Client: My target is a ferritin family protein from Thermotogota. Its helical face mixes greasy side chains with charges of both signs, so how does a binder cover the former without stranding the latter?

Target: MDKLDLLNIALRIESTGYEGYAQLAEKTKGKMKEFFSHLAAQEREHFETFKTIFQKIEKHEEPQSWGDLEALGYWQAYAQVAIFPKISNPKVPATMQEAIHAAVEAEKESIIFYNGIKEYFEDKTEIQKIIQEEQKHLLDLLSLPDARK

Starting minibinder: DDGFLKGFLSIFLKKIKKADKDDSDIAFFFLINQLLQFGQYILSNGGGFDKFIKIIKELFDIAAKINPKNADFFEYLYKYLLRKLKRFKRRRKQ

The two are predicted to dock like this:
């Protein structure tokens, strides 16, 4: 168990989100297409951020302590239960309403996960910026008419 | 076993050749997670692990040639994959 395992999960979250929003942008037009394209672009930027952190740690630039090992195990177990099943076996939404509800849940789960792991990384400020952007995604999604059903 | 791996290679190569250079890292990242699951399956069923690792090394060498801008990321993912599989192998054997 190490920090790279948490970053692998973050990379899976962001790459899945990127492809999900890109597909929604493909299937929509006008303002909705612009909205989902913007979300996809931000998820792609988040992937780049976690990719950079992953490469830095793989070069052994951040040492790990014993206290970190216990906390890291908790968040990996959380991801195994709450995040990984949805990423590894995603249900294909039949309607825009279902797609918006799934996106809302995914944004909530990413916010929880990133808040839980940010203190274990020197890159806490970069991760906090990502959390703020995910919070804006969540609010924007909840403002859509299909989210109220 | 070899037919399943050839299927993975075919799908991977198509994705890498068709991906925008900016998205090839995401495509390769998805492949790595699938290869981890497949490697764990091979180890659980007791055969072909050395052959699997040789094929994976060749795959990474090809990916780095197709997309040299991401070659370092591909190498770090390869090292991560090997470390996880070797740890899994050690835990599975008595």
């Amino acid at each position: 168990m190490d920090k790279l395992d948490l970053l692998n999960i973050a990379l899976r979250i962001e790459s899945t989100g990127y492809e999900g929003y890109a597909q929604l942008a493909e299937k929509t037009k006008g303002k909705m297409k612009e909205f989902f394209s913007h979300l996809a672009a931000q998820e792609r930027e988040h992937f780049e951020t976690f990719k950079t952190i992953f490469q830095k740690i793989e070069k052994h630039e951040e040492p790990q302590s014993w206290g970190d090992l216990e906390a890291l195990g908790y968040w990996q177990a959380y991801a195994q239960v709450a995040i990984f099943p949805k990423i590894s076996n995603p249900k294909v939404p039949a309607t825009m309403q279902e797609a918006i509800h799934a996106a809302v849940e995914a944004e909530k789960e990413s916010i929880i996960f990133y808040n839980g792991i940010k203190e274990y990384f020197e890159d806490k400020t970069e991760i906090q910026k990502i959390i703020q952007e995910e919070q804006k995604h969540l609010l924007d999604l909840l403002s859509l008419p299909d989210a109220r059903k | 076993d070899d037919g399943f791996l050839k299927g993975f290679l075919s799908i991977f190569l198509k994705k890498i050749k068709k991906a925008d250079k900016d998205d090839s890292d995401i495509a390769f990242f998805f492949l790595i997670n699938q290869l981890l699951q497949f490697g764990q399956y091979i180890l659980s069923n007791g055969g072909g692990f050395d052959k699997f690792i040789k094929i994976i090394k060749e795959l990474f060498d090809i990916a780095a040639k197709i997309n040299p801008k991401n070659a370092d990321f591909f190498e770090y993912l390869y090292k991560y994959l090997l470390r996880k599989l070797k740890r899994f192998k050690r835990r599975r054997k008595q």

Consultant: All structures and binding outcomes here are predictions, with no affinity measurements behind them. The 94-residue binder meets that face mainly through helices 2 and 4, and each trial is compared with the current lead, initially the starting design.

Client: What happens with Q37->E and F73->D in the binder?

Consultant: The pair is predicted to diminish binding sharply, leaving no reliable pose. Binder Q37 has no steady contact, but F73, in helix 4, rests against target F47, K51 and Q55. Putting a carboxylate in place of that ring is probably costly.

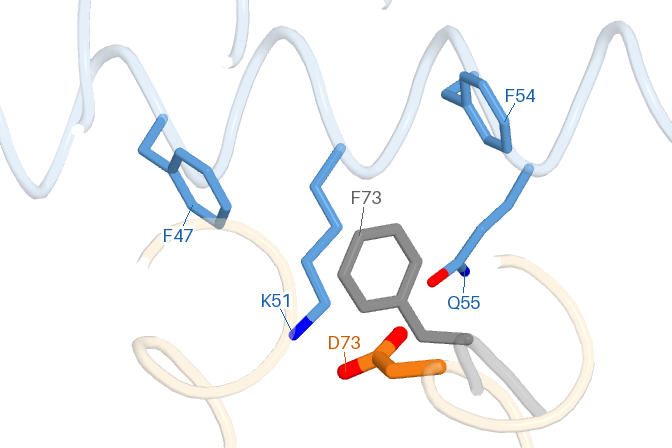
F73->D overlaid on the earlier pose near target F47, K51, F54 and Q55, with the old side chain gray, the new orange and target residues blue. Throughout, dashed lines are the polar contacts of just the one model drawn; the discussion ignores those that don't recur across predictions.

Client: And F73->Q with Y80->A?

Consultant: Predicted binding diminishes greatly, again without a credible pose. Binder Y80, also in helix 4, normally covers target L4, N8 and F54 and hydrogen-bonds to D5. Two rings vanish together, so their shares cannot be separated.

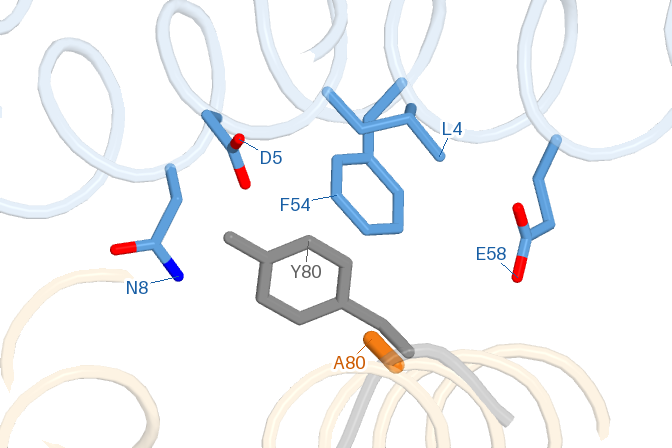
Y80->A overlaid on the earlier pose near target L4, D5, N8 and F54.

Client: How about F29->N and N70->D?

Consultant: These are predicted to diminish binding. Binder F29, in helix 2, lies against target N8, L11, R12 and F47. Asparagine gives up N8 but hydrogen-bonds to S15 and the R12 backbone, while binder loop position 70 turns its hydrogen bond with target K51 into a salt bridge. The polar gains may not repay the lost ring.

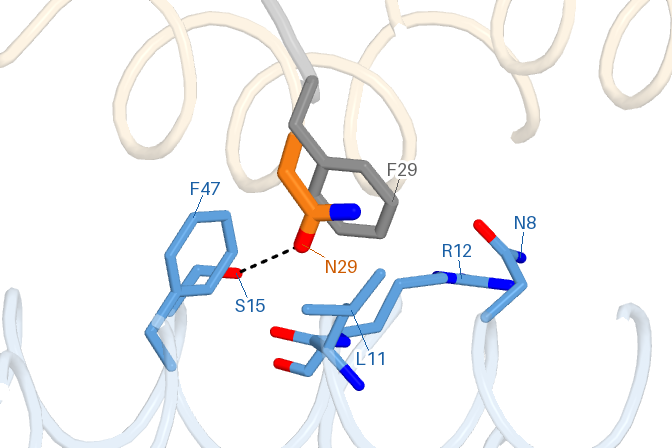
F29->N among target N8, L11, R12, S15 and F47.

Client: What of D25->N and N33->Q, both in helix 2?

Consultant: Modelled binding diminishes. Binder D25 bridges target R44 and K51 and touches F47, despite a nearby negative E48. Asparagine has only a hydrogen bond to E48. Binder Q33 preserves the contacts with target N8 and R12, so the lost charge is the likelier cause.

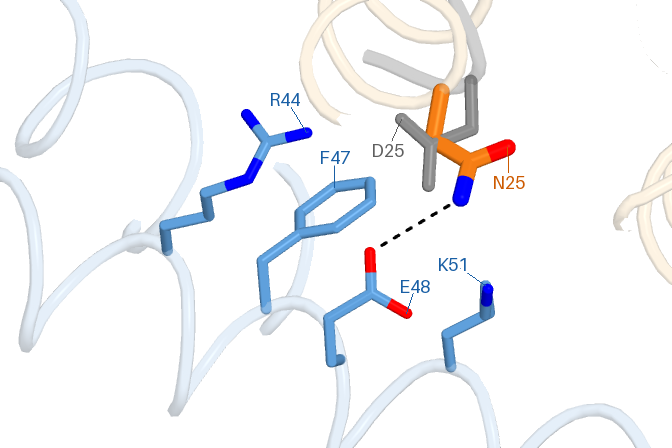
D25->N beside target R44, F47, E48 and K51.

Client: Next, F30->R and K93->Q?

Consultant: This combination is predicted to boost binding and becomes the current lead. In helix 2, binder F30 leans on target S15 and E19, whereas arginine forms a salt bridge with E19. Binder I26 also gains contact with target S15. Position 93 makes no steady contact either way, so charge pairing is a plausible, though unisolated, explanation.

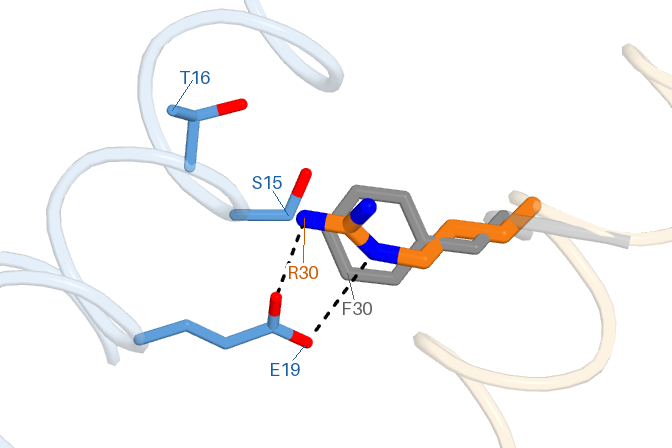
F30->R beside target S15, T16 and E19.

Client: On that design, D23->T and R83->F?

Consultant: The prediction is greatly diminished binding. At binder loop position 23, threonine still touches target Y18 but loses the hydrogen bond. In helix 4, R83 bridges target D2 and E58, while phenylalanine only grazes M1. New hydrogen bonds from binder R30 to target S15 and T16 apparently cannot compensate.

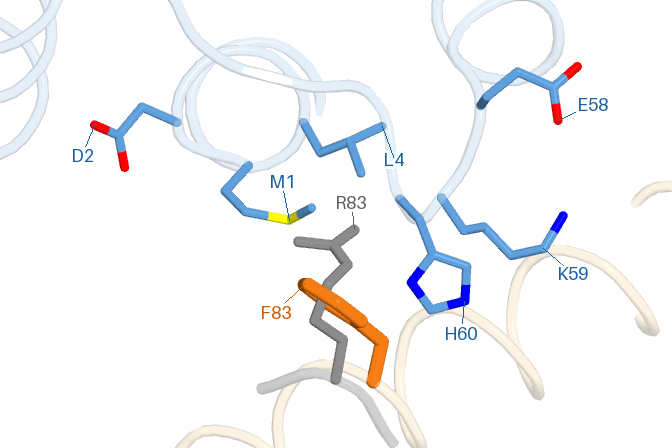
R83->F near target M1, D2, E58 and K59.

Client: What do D25->H and R83->Q do?

Consultant: They are predicted to diminish binding severely, and no dependable pose emerges. Both remove binder charges that pair with the target, at R44 and K51 on one side and D2 and E58 on the other, so either could contribute.

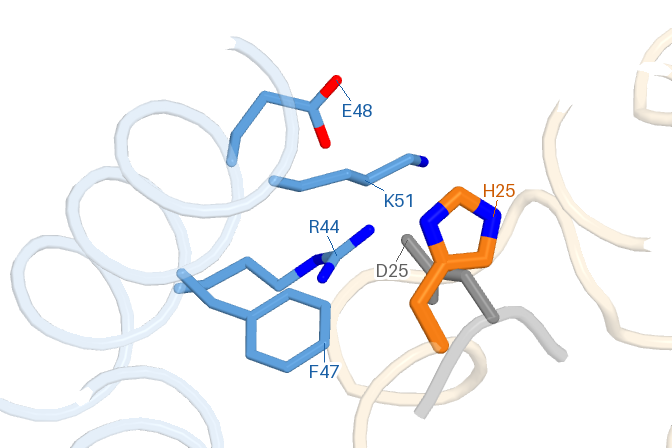
D25->H overlaid on the earlier pose near target R44, F47, E48 and K51.

Client: Suppose we take D22->Y and I26->W?

Consultant: Computed binding diminishes steeply, with no trustworthy placement. Binder D22, in a loop, makes a backbone hydrogen bond to target R44. I26, in helix 2, nestles among target S15, Y18, R44 and F47, where tryptophan may be too bulky.

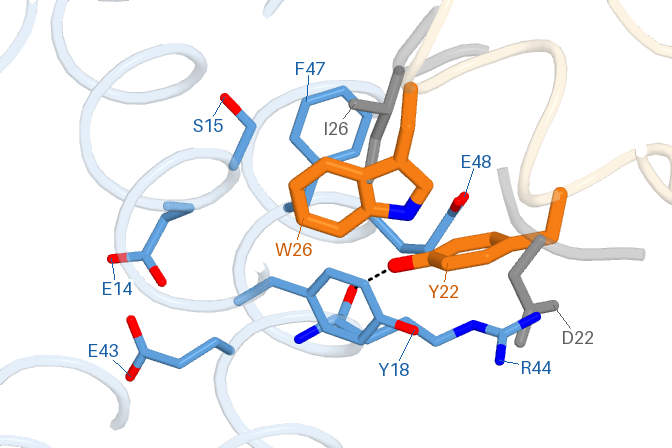
I26->W and D22->Y near target S15, Y18, R44 and F47.

Client: And D22->A with N70->D?

Consultant: Binding is predicted to diminish. Binder A22 keeps the backbone bond to target R44, and D70 again bridges target K51. Binder Y80 loses a backbone bond to target E58, but other contacts appear, so the interface does not clearly explain the decline.

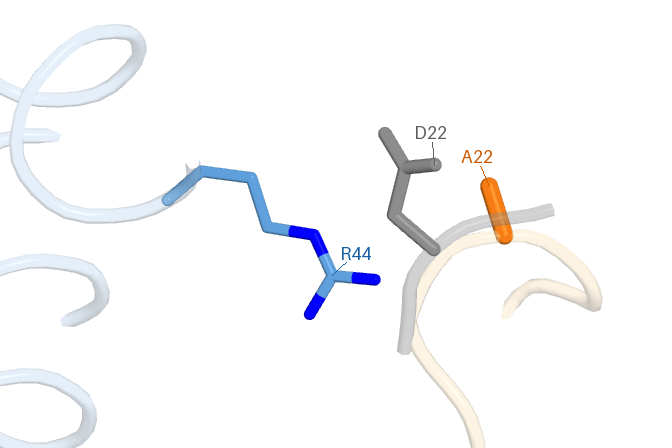
D22->A beside target R44.

Client: What about D22->T and K79->Y?

Consultant: A large drop is predicted, with no convincing pose. Binder D22 bonds to target R44 through its backbone, and K79, in helix 4, only brushes target E58. Those contacts hardly account for it; an effect on the binder's own shape is possible.

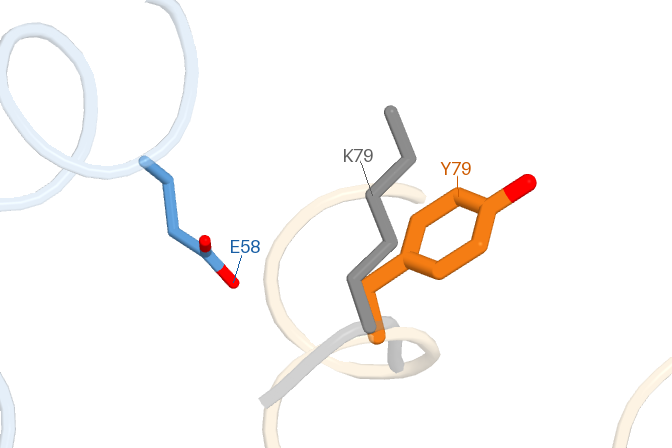
K79->Y overlaid on the earlier pose near target E58.

Client: How do F29->N and N33->Q fare together?

Consultant: They are expected to diminish binding drastically, and the pose becomes uncertain. The binder loses its ring over target L11 and F47 while lengthening the amide that bonds to target N8. Disturbing these neighbours on helix 2 may loosen its seating.

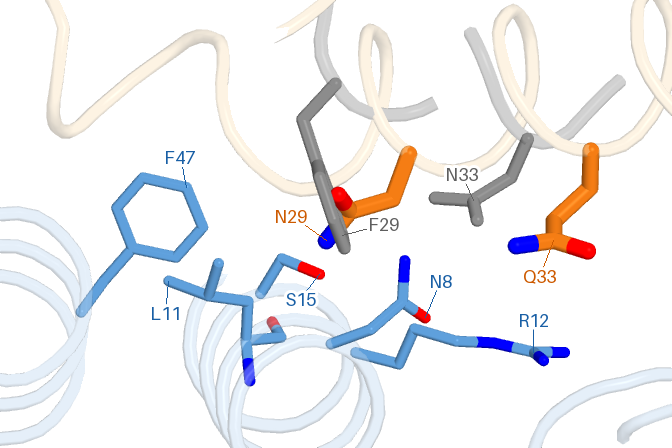
F29->N and N33->Q overlaid on the earlier pose near target N8, L11, R12 and F47.

Client: Then D25->E and Y80->E?

Consultant: Predicted binding diminishes heavily, without a reliable pose. Binder E25 retains the charge suited to target R44 and K51, but reaches farther. E80 puts an acid by target L4, F54 and the negative D5, which seems the greater mismatch.

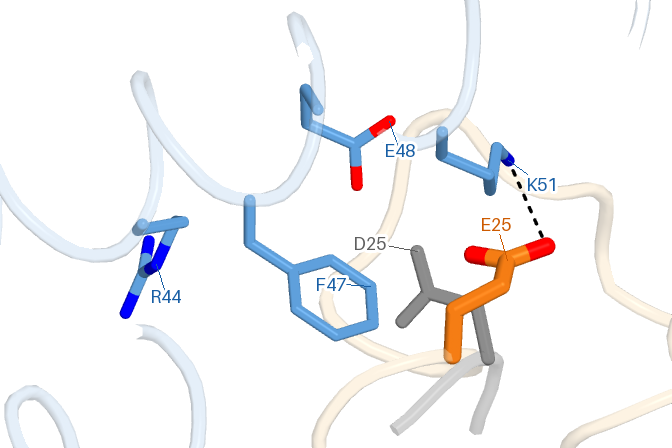
D25->E overlaid on the earlier pose near target R44, F47, E48 and K51.

Client: And F29->K with Y80->W?

Consultant: These too are predicted to diminish binding greatly, leaving the placement unresolved. Binder K29 would bring positive charge near target L11 and R12. W80 stays aromatic but is larger and lacks tyrosine's hydroxyl, a natural partner for target D5. Neither is tested alone.

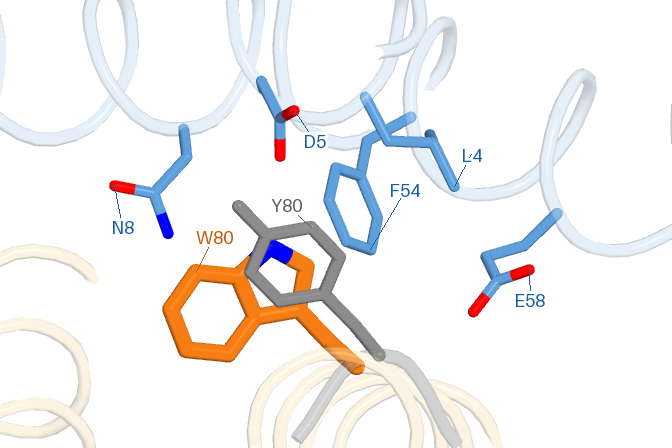
Y80->W overlaid on the earlier pose near target L4, D5, N8 and F54.

Client: What follows from N33->T and R87->K?

Consultant: Diminished binding is predicted. Binder T33 loses the hydrogen bond to target N8 and scarcely reaches R12. In helix 4, K87 drops arginine's salt bridge with target D2 and just skims M1. Binder L77 also leaves target F54. Both shorter side chains may lack the necessary reach.

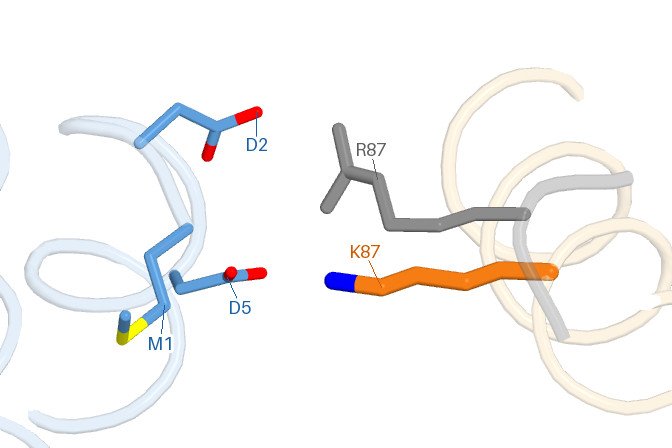
R87->K near target M1, D2 and D5.

Client: How about I11->K and Y76->K?

Consultant: Together they are predicted to boost binding, and both enter the current lead. Binder position 11, in helix 1, has no steady target contact. In helix 4, Y76 lies along target F54, Q55, E58 and K59. Lysine keeps F54 and Q55 and hydrogen-bonds to the I57 backbone, while binder F73 gains target F54. That rearrangement may outweigh the loss of the bonds from binder Y80 and R83 to target E58, though K11 could help indirectly.

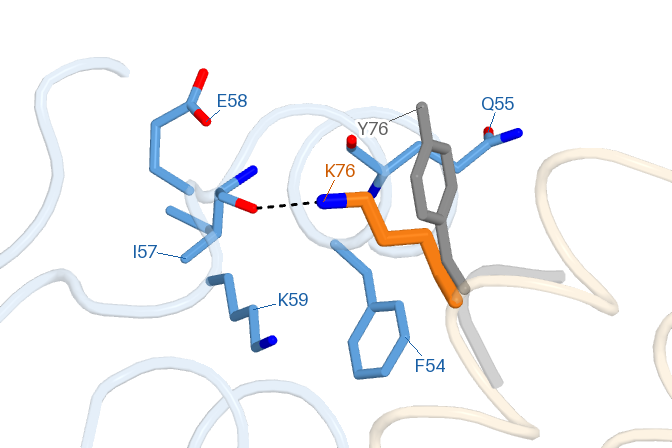
Y76->K beside target F54, Q55, I57, E58 and K59.

Client: And F29->V with F60->K?

Consultant: The models point to diminished binding. Binder V29 still touches target L11, R12 and F47 but misses N8, and binder R30 loses its bond to the target S15 backbone. Valine may underfill the space, although position 60, in helix 3 and without steady target contact, could affect the fold.

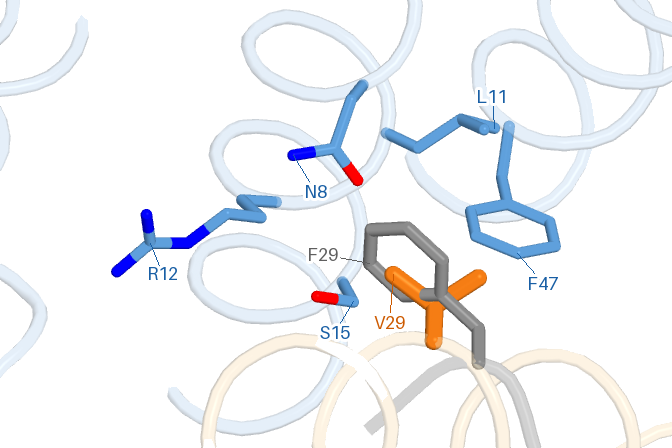
F29->V among target N8, L11, R12, S15 and F47.

Client: Which design comes out best overall?

Consultant: The one carrying I11->K, F30->R, Y76->K and K93->Q. It is predicted to bind far better than the start, with a confidently modelled interface.

Final design: DDGFLKGFLSKFLKKIKKADKDDSDIAFFRLINQLLQFGQYILSNGGGFDKFIKIIKELFDIAAKINPKNADFFEKLYKYLLRKLKRFKRRRQQ

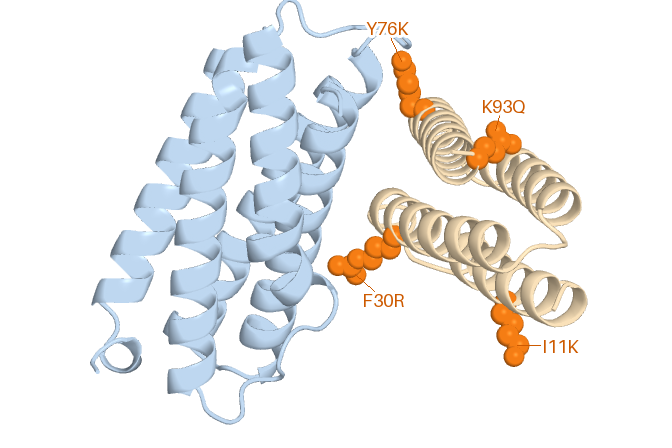
The final complex, with the target pale blue, the binder pale orange and side chains that differ from the start as orange spheres.

Client: So what does this target want?

Consultant: The predictions favor a hydrophobic core of binder I26, F29, F73, L77 and Y80, covering target Y18, L11, F47, F54 and L4. Around it they favor matched charges: binder D25 against target R44 and K51, R30 against E19, R83 against D2, and K84 against D5. Binder D23, N33, N70 and K76 supply hydrogen bonds to target Y18, N8, K51 and the I57 backbone, respectively.

Since the replacements come in pairs, the cautions are inferences. Avoid shrinking or charging the core rings, crowding positions 26 and 80 with tryptophan, or removing the charges at 25 and 83. Keep the loop aspartates at 22 and 23, and do not assume that an extra salt bridge alone means stronger predicted binding.